Target, a MarR family transcriptional regulator from Thermoprotei: MSREERIVIDYFIKNLSVGEILAVKELRLLHRLEDPTRIIDTLIRKGLLEKGAGCISLSRRVRDIISKRDKL

Starting binder, a 112-residue nanobody: EVQLVESGGGLVQAGGSLRLSCVASGITDDSLLMAWYRQPPGNERDWVATILVGYKFYADSVKGRFTVSRDNAKNTLYLQMNSLEPEDTATYYCWDHVRNIWGQGTLVTVSS

Co-folded model of the target and the binder:
């Protein structure tokens, strides 16, 4: 697990769904990632992020797992 | 081929501790999402804990007592179980999201 992959996942856990251009810009400028697009593409291949309608978000499987927390 | 092998189960008295291990055999695993589930006798399989990258999530029934962790160099997922209660008696399963595979399970029995 790279430090960069953790930064990107943390970003999308906090922001859930973000426009692709804005996400790349913020990850590069505010979070100091050299190549956010490469990291995003890697996480999409691993099934953790997904693209749709010009946005990047946590994948449906990840959102389902996070939402399955027991409220007992 | 990849297999998950759980170990560390056994008989323990209430209040005791156990550490479960789940070793991925066959290949180096880059899985970013793994989980522990458990199936109490005669009941459905319940979610216990998830590790996502570096984030850890727990069912409310185990929060504060169980800790999930991972050693990526060893391809091993751990579940440290403390303050065990009879209600924790179950077969514990390891799950790998990327490969959608389950281990065979390890039985934990907690006696009062």
């Amino acid at each position: 697990m790279s430090r960069e992959e953790r930064i990107v996942i943390d970003y999308f856990i906090k922001n859930l769904s973000v426009g692709e251009i804005l996400a790349v810009k913020e990850l590069r400028l505010l979070h100091r990632l050299e190549d956010p697009t490469r990291i995003i593409d890697t996480l999409i291949r691993k099934g953790l992020l997904e693209k749709g309608a010009g946005c990047i978000s946590l994948s449906r499987r990840v959102r389902d797992i996070i939402s399955k927390r027991d409220k007992l | 081929e990849v297999q998950l092998v759980e170990s560390g189960g056994g008989l323990v008295q209430a209040g005791g501790s156990l550490r479960l291990s789940c070793v991925a055999s066959g290949i180096t695993d880059d899985s970013l999402l793994m989980a522990w589930y458990r199936q109490p006798p005669g009941n459905e399989r319940d979610w216990v804990a998830t590790i996502l990258v570096g984030y850890k999530f727990y069912a409310d029934s185990v929060k504060g007592r169980f800790t999930v962790s991972r050693d990526n160099a060893k391809n091993t997922l751990y579940l440290q179980m403390n303050s065990l209660e009879p209600e924790d008696t179950a077969t514990y399963y390891c799950w790998d999201h990327v490969r959608n595979i389950w281990g065979q399970g390890t039985l934990v029995t907690v006696s009062s």

The target site is mostly helical. It combines nonpolar residues (Met1, Ile9, Ile13, Leu48, Val62, Ile65, Ile66, Leu72) with charged ones such as Arg6, Asp10, Lys46 and Arg61. Numbering is sequential along each chain and follows no antibody scheme.

All structures and outcomes here are computed, not measured. Each variant is compared with the template, the best design so far. The first template is the starting nanobody, which has no reliably predicted placement on the target.

## Y55L + F57L

With Y55L + F57L, predicted engagement with the target fades. Two CDR2 aromatics become leucines, but neither design docks convincingly, so no contact explains the loss.

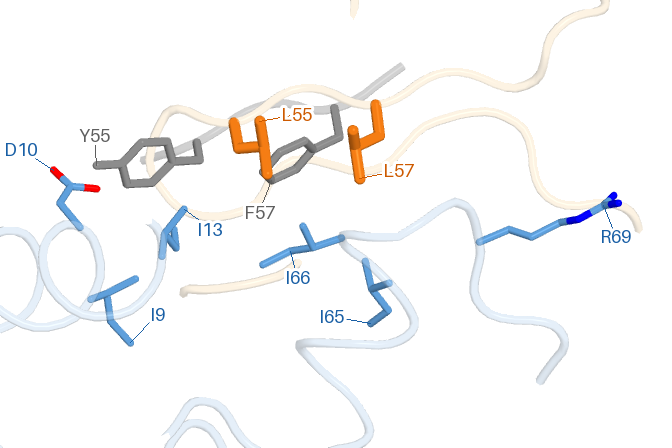
Y55L + F57L near target Ile9, Asp10, Ile13 and Ile66, with old side chains gray, new ones orange and target residues blue. The close-ups each come from a single predicted structure, whose polar contacts are dashed; the text counts only contacts that most of the models share.

## L32P + L33F + Y55F

The binder bearing L32P + L33F + Y55F is predicted to engage less tightly than the template. The swaps stiffen and enlarge CDR1 and remove a CDR2 hydroxyl. Placement stays uncertain, and their effects cannot be separated.

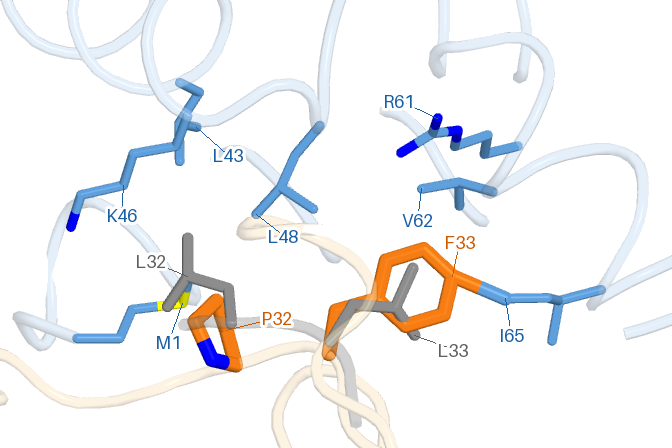
L32P and L33F near target Met1, Leu48, Val62 and Ile65.

## Y55D + F57L

Y55D + F57L is a predicted loss for binding. CDR2 gives up both rings and gains a negative charge, with no dependable pose to interpret.

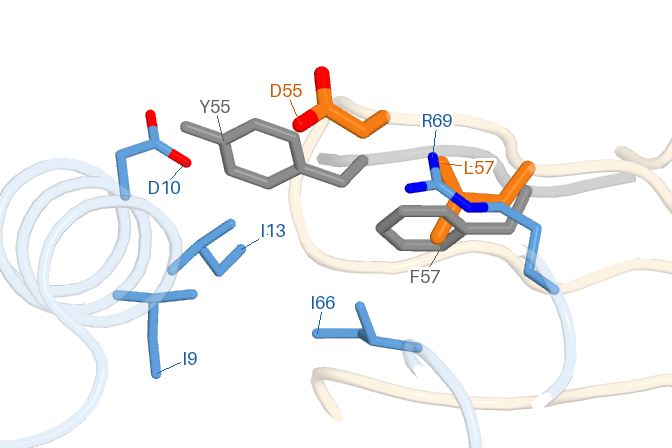
Y55D + F57L near target Ile9, Asp10, Ile13 and Ile66.

## L32M

The L32M variant's predicted engagement remains steady. A pose does emerge, with the flexible CDR1 methionine against target Met1, Glu5, Ile9, Leu43 and Leu48. This largely nonpolar patch suits it chemically, but the swap brings no clear advantage and is not kept.

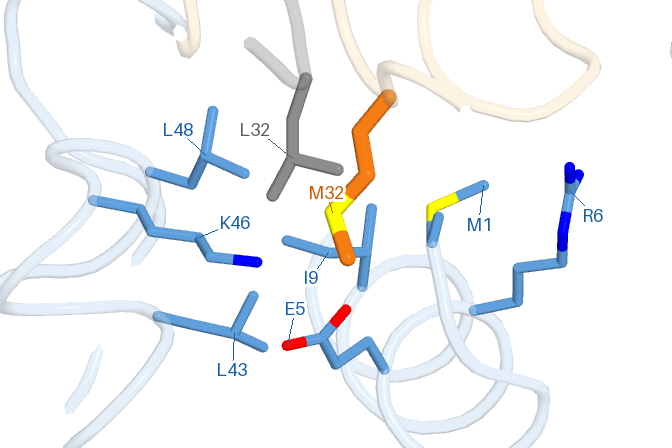
L32M beside target Met1, Glu5, Ile9, Leu43 and Leu48.

## V53I + Y55N + H97Q

The binder bearing V53I + Y55N + H97Q is expected to hold the target less tightly. It has a larger branched residue and an amide in CDR2, and another amide in CDR3. No trustworthy contacts reveal which swap matters.

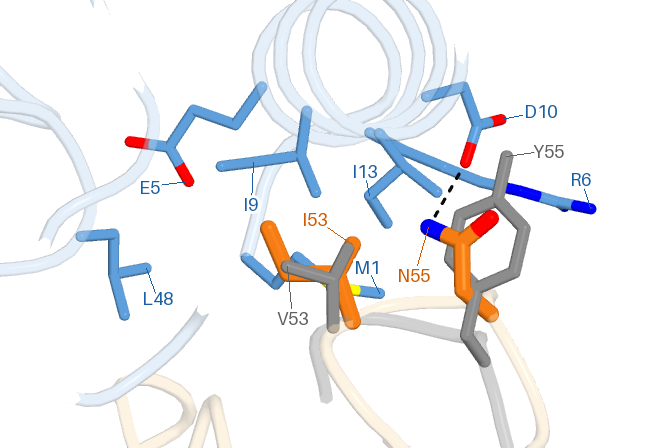
V53I and Y55N near target Arg6, Ile9, Asp10 and Ile13.

## Y55L

Y55L alone is a computed loss. Placement remains unresolved, but the single swap indicates that tyrosine serves this CDR2 position better than leucine.

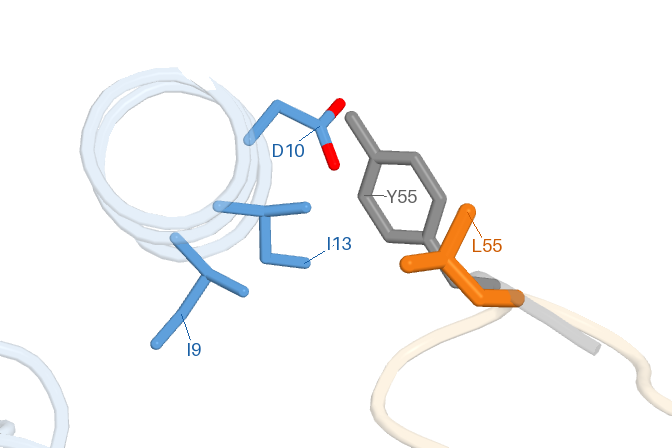
Y55L near target Ile9, Asp10 and Ile13.

## D30L + F57K + H97F

With D30L + F57K + H97F, predicted engagement intensifies, and the variant becomes the template. The nanobody now adopts a defined pose. In CDR3, Phe97 rests against target Gly47, Leu48, Arg61, Val62 and Ile65. Binder Leu30 only grazes target Met1, and binder Lys57 brushes target Ile66 and Lys68.

A nonpolar ring plausibly suits the surface around target Leu48 and Val62 better than the more polar histidine. Phe97 is therefore the likeliest contributor, although the swaps arrive together and none can be credited alone.

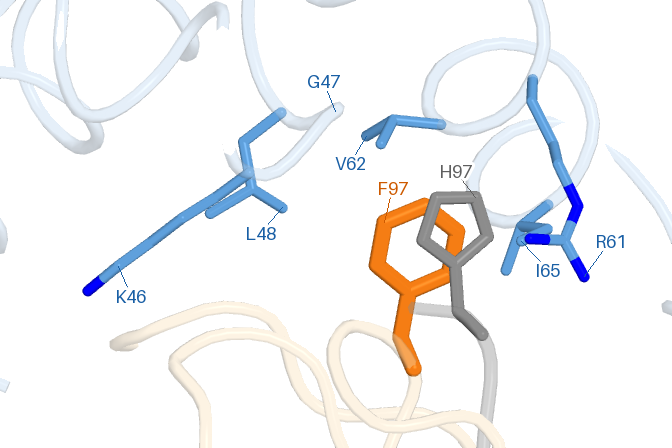
H97F among target Gly47, Leu48, Arg61, Val62 and Ile65.

## D29V + A59H + F97M

The binder bearing D29V + A59H + F97M is predicted to engage far less tightly, and its pose becomes unreliable. Valine cannot reproduce the hydrogen bond from binder Asp29 to the backbone of target Met1, and methionine lacks the flat face of Phe97. Either could matter, as could replacing binder Ala59, though it has no consistent target contact.

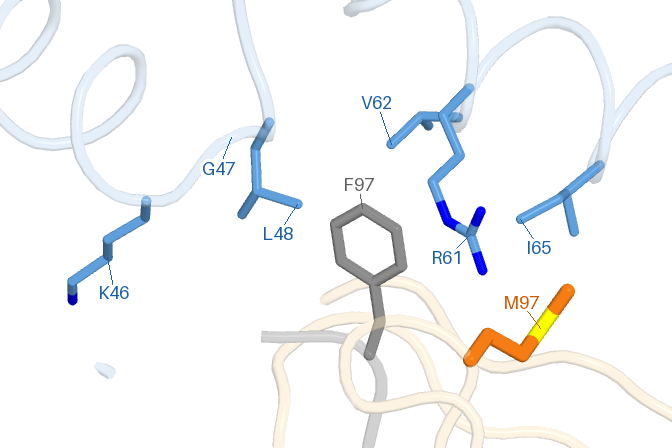
F97M near target Gly47, Leu48, Arg61, Val62 and Ile65.

## L32M + Y55W + K57L

L32M + Y55W + K57L is a modelled loss. Binder Met32 keeps leucine's contacts with target Glu5, Ile9 and Leu48 but loses Met1 and Arg6. Binder Tyr55 lies against target Ile66 and hydrogen-bonds to its backbone, whereas Trp55 bonds to Asp10 and leans on Ile13 and Lys14. Binder Leu57 settles against target Ile66.

Since L32M alone is neutral in the starting design, the CDR2 rearrangement is the likelier cause.

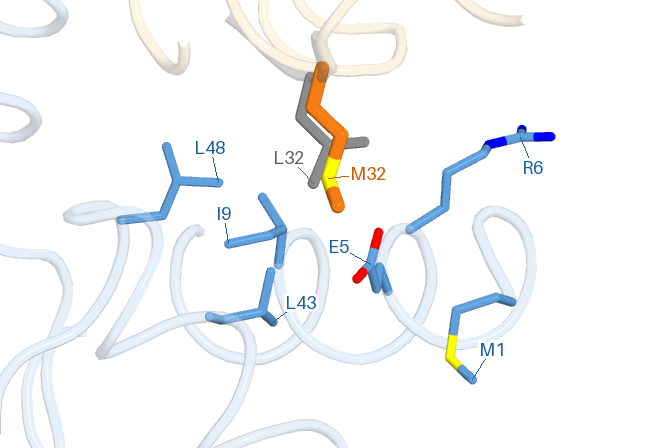
L32M beside target Met1, Glu5, Arg6, Ile9 and Leu48.

## A59S

The A59S variant's predicted engagement fades, and its placement turns uncertain. Binder Ala59 has no lasting target contact, so the interface does not explain the cost of an added hydroxyl.

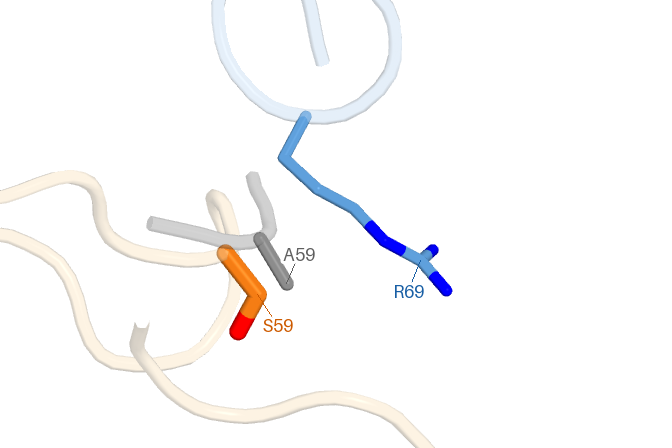
A59S near target Arg69.

## L30S

The binder bearing L30S is expected to engage about as tightly as the template, which retains leucine. A glancing contact with target Met1 gives way to a hydrogen bond between the two backbones. Such a bond needs no particular side chain, which may explain the tolerance.

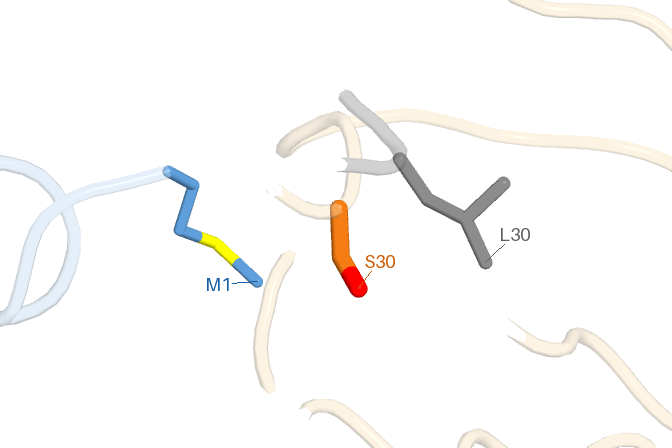
L30S beside target Met1.

## L33I

L33I is a large predicted loss. Leu33 in CDR1 nestles against target Val62 and Ile65, but with isoleucine no credible pose remains. The two residues are equal in size and similarly nonpolar, so shape is the probable cause: isoleucine branches closer to the backbone.

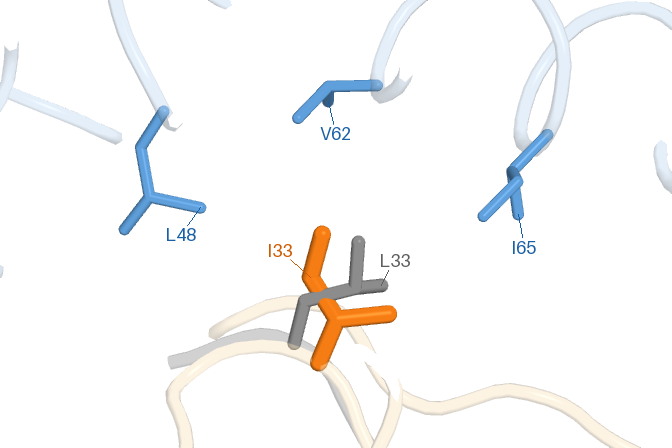
L33I near target Leu48, Val62 and Ile65.

## V98Y

With V98Y, computed engagement weakens. Val98 in CDR3 contacts target Lys46 and Leu48, while tyrosine keeps only Lys46. A new contact between framework Trp47 and target Asp70 does not compensate. The ring may fit this spot less well than compact valine.

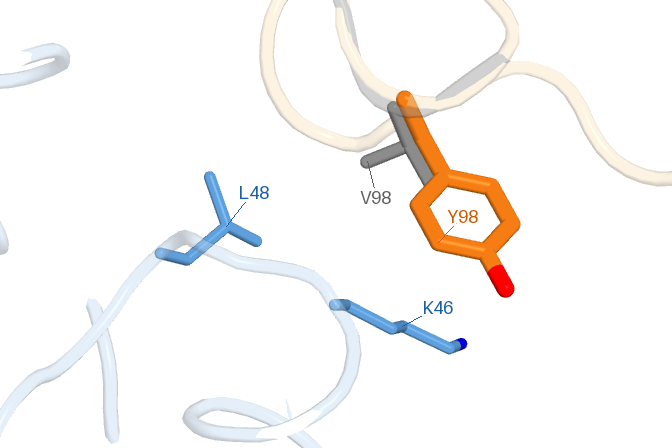
V98Y beside target Lys46 and Leu48.

## V53G

The binder bearing V53G is predicted to engage more tightly and becomes the template. Val53 in CDR2 presses on target Arg6 and Ile9, whereas glycine only skims these and Asp10.

The gains appear elsewhere. The backbone of binder Gly54 hydrogen-bonds to target Asp10, binder Lys57 bonds to the backbone of target Ile66, and binder Leu33 reaches target Leu48. Removing the side chain probably lets the loop settle closer to the helix.

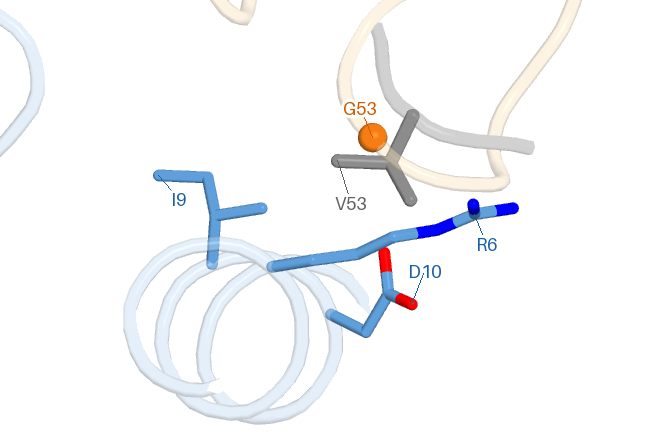
V53G facing target Arg6, Ile9 and Asp10.

## R99Y

R99Y is a predicted gain and is carried forward. Neither residue at this CDR3 position touches the target consistently, so the effect appears indirect, perhaps through loop shape or removal of a positive charge.

Binder Asp29 now lies against target Met1, binder Leu30 forms a backbone-to-backbone hydrogen bond with that residue, and binder Leu52 meets target Ile66. Binder Val98 loses target Leu48, suggesting that this contact is dispensable.

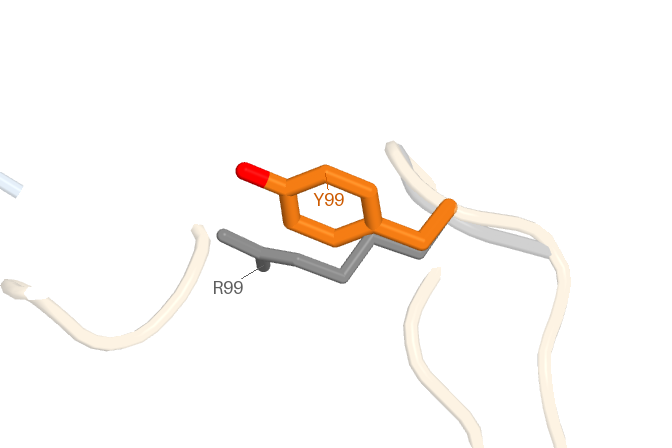
R99Y, with no target residue close enough to be drawn.

## G53F

The G53F variant's predicted engagement fades sharply, and the defined pose is lost. Glycine lies close to target Arg6, Ile9 and Asp10, where a phenyl ring probably crowds the helix.

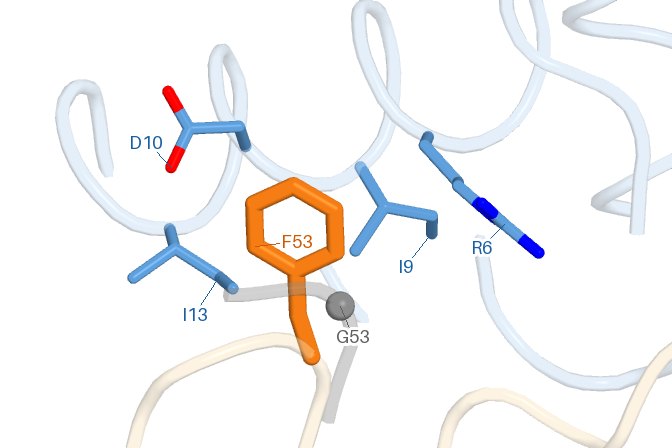
G53F near target Arg6, Ile9, Asp10 and Ile13.

## G53Y

The binder bearing G53Y is expected to engage far less tightly and also fails to dock reliably. Adding a hydroxyl to the ring offers no rescue beside target Arg6 and Asp10. Glycine outperforms valine and both aromatics, consistent with a shortage of space.

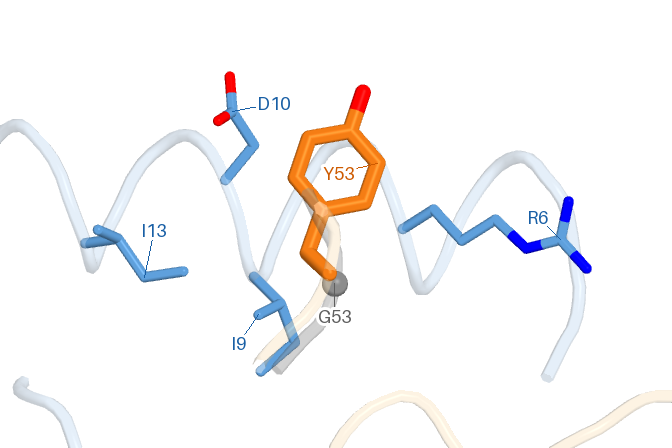
G53Y near target Arg6, Ile9, Asp10 and Ile13.

## L32P + N100P

L32P + N100P is a computed gain and is adopted. Binder Pro32 keeps leucine's contacts with target Met1, Ile9 and Leu48 while shedding charged Glu5 and Arg6. In CDR3, Pro100 gives up asparagine's faint contact with target Arg61, and binder Asp29 no longer rests on target Met1.

Fewer contacts do not explain the improvement. The prolines may hold their loops in favorable shapes, but neither is tested alone, and L32P also appears in an earlier losing combination.

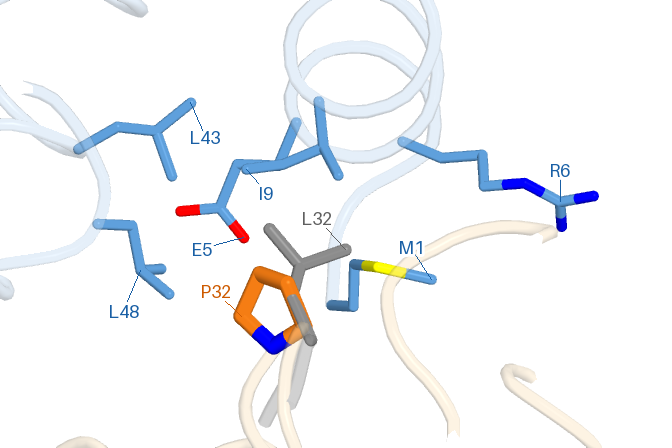
L32P beside target Met1, Glu5, Arg6, Ile9 and Leu48.

## The resulting design

The best design carries D30L + L32P + V53G + F57K + H97F + R99Y + N100P. It has a confidently modelled interface and is predicted to bind far better than the start.

Final sequence: EVQLVESGGGLVQAGGSLRLSCVASGITDLSPLMAWYRQPPGNERDWVATILGGYKKYADSVKGRFTVSRDNAKNTLYLQMNSLEPEDTATYYCWDFVYPIWGQGTLVTVSS

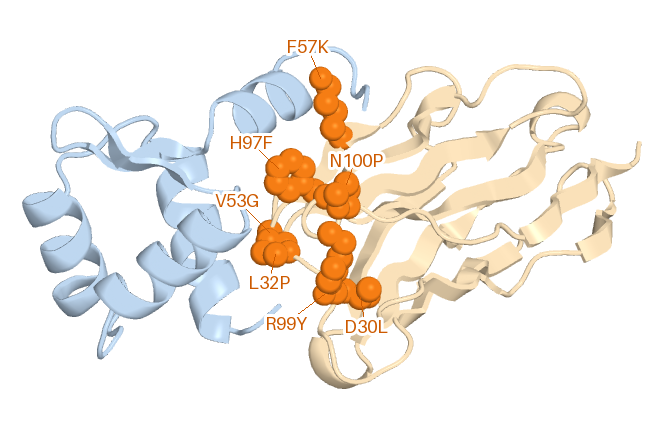
The final complex, with the target pale blue, the binder pale orange and side chains that differ from the start as orange spheres.

## What the target wants

The predictions favor well-fitted nonpolar side chains at the center of the site. Binder Phe97 covers target Gly47, Leu48, Arg61, Val62 and Ile65, with binder Leu33 alongside on Leu48 and Val62. Binder Pro32 meets target Met1, Ile9 and Leu48, while binder Leu52 spans Ile9, Ile13 and Ile66. Tyrosine is preferred at binder position 55, against target Ile66, and compact valine at 98, against target Lys46.

They also favor close backbone approach. Glycine at binder position 53 appears to let Gly54 bond to target Asp10, and position 30 bonds to target Met1 with either leucine or serine. Binder Tyr99 and possibly Pro100 help without steady contact. Several unvaried residues complete the interface: binder Tyr37, Trp95 and Trp102 on target Leu72, Trp47 on target Asp70, and Arg70 on target Met1.

The predictions argue against bulk at binder position 53, isoleucine at 33, leucine at 55, serine at 59 and tyrosine at 98.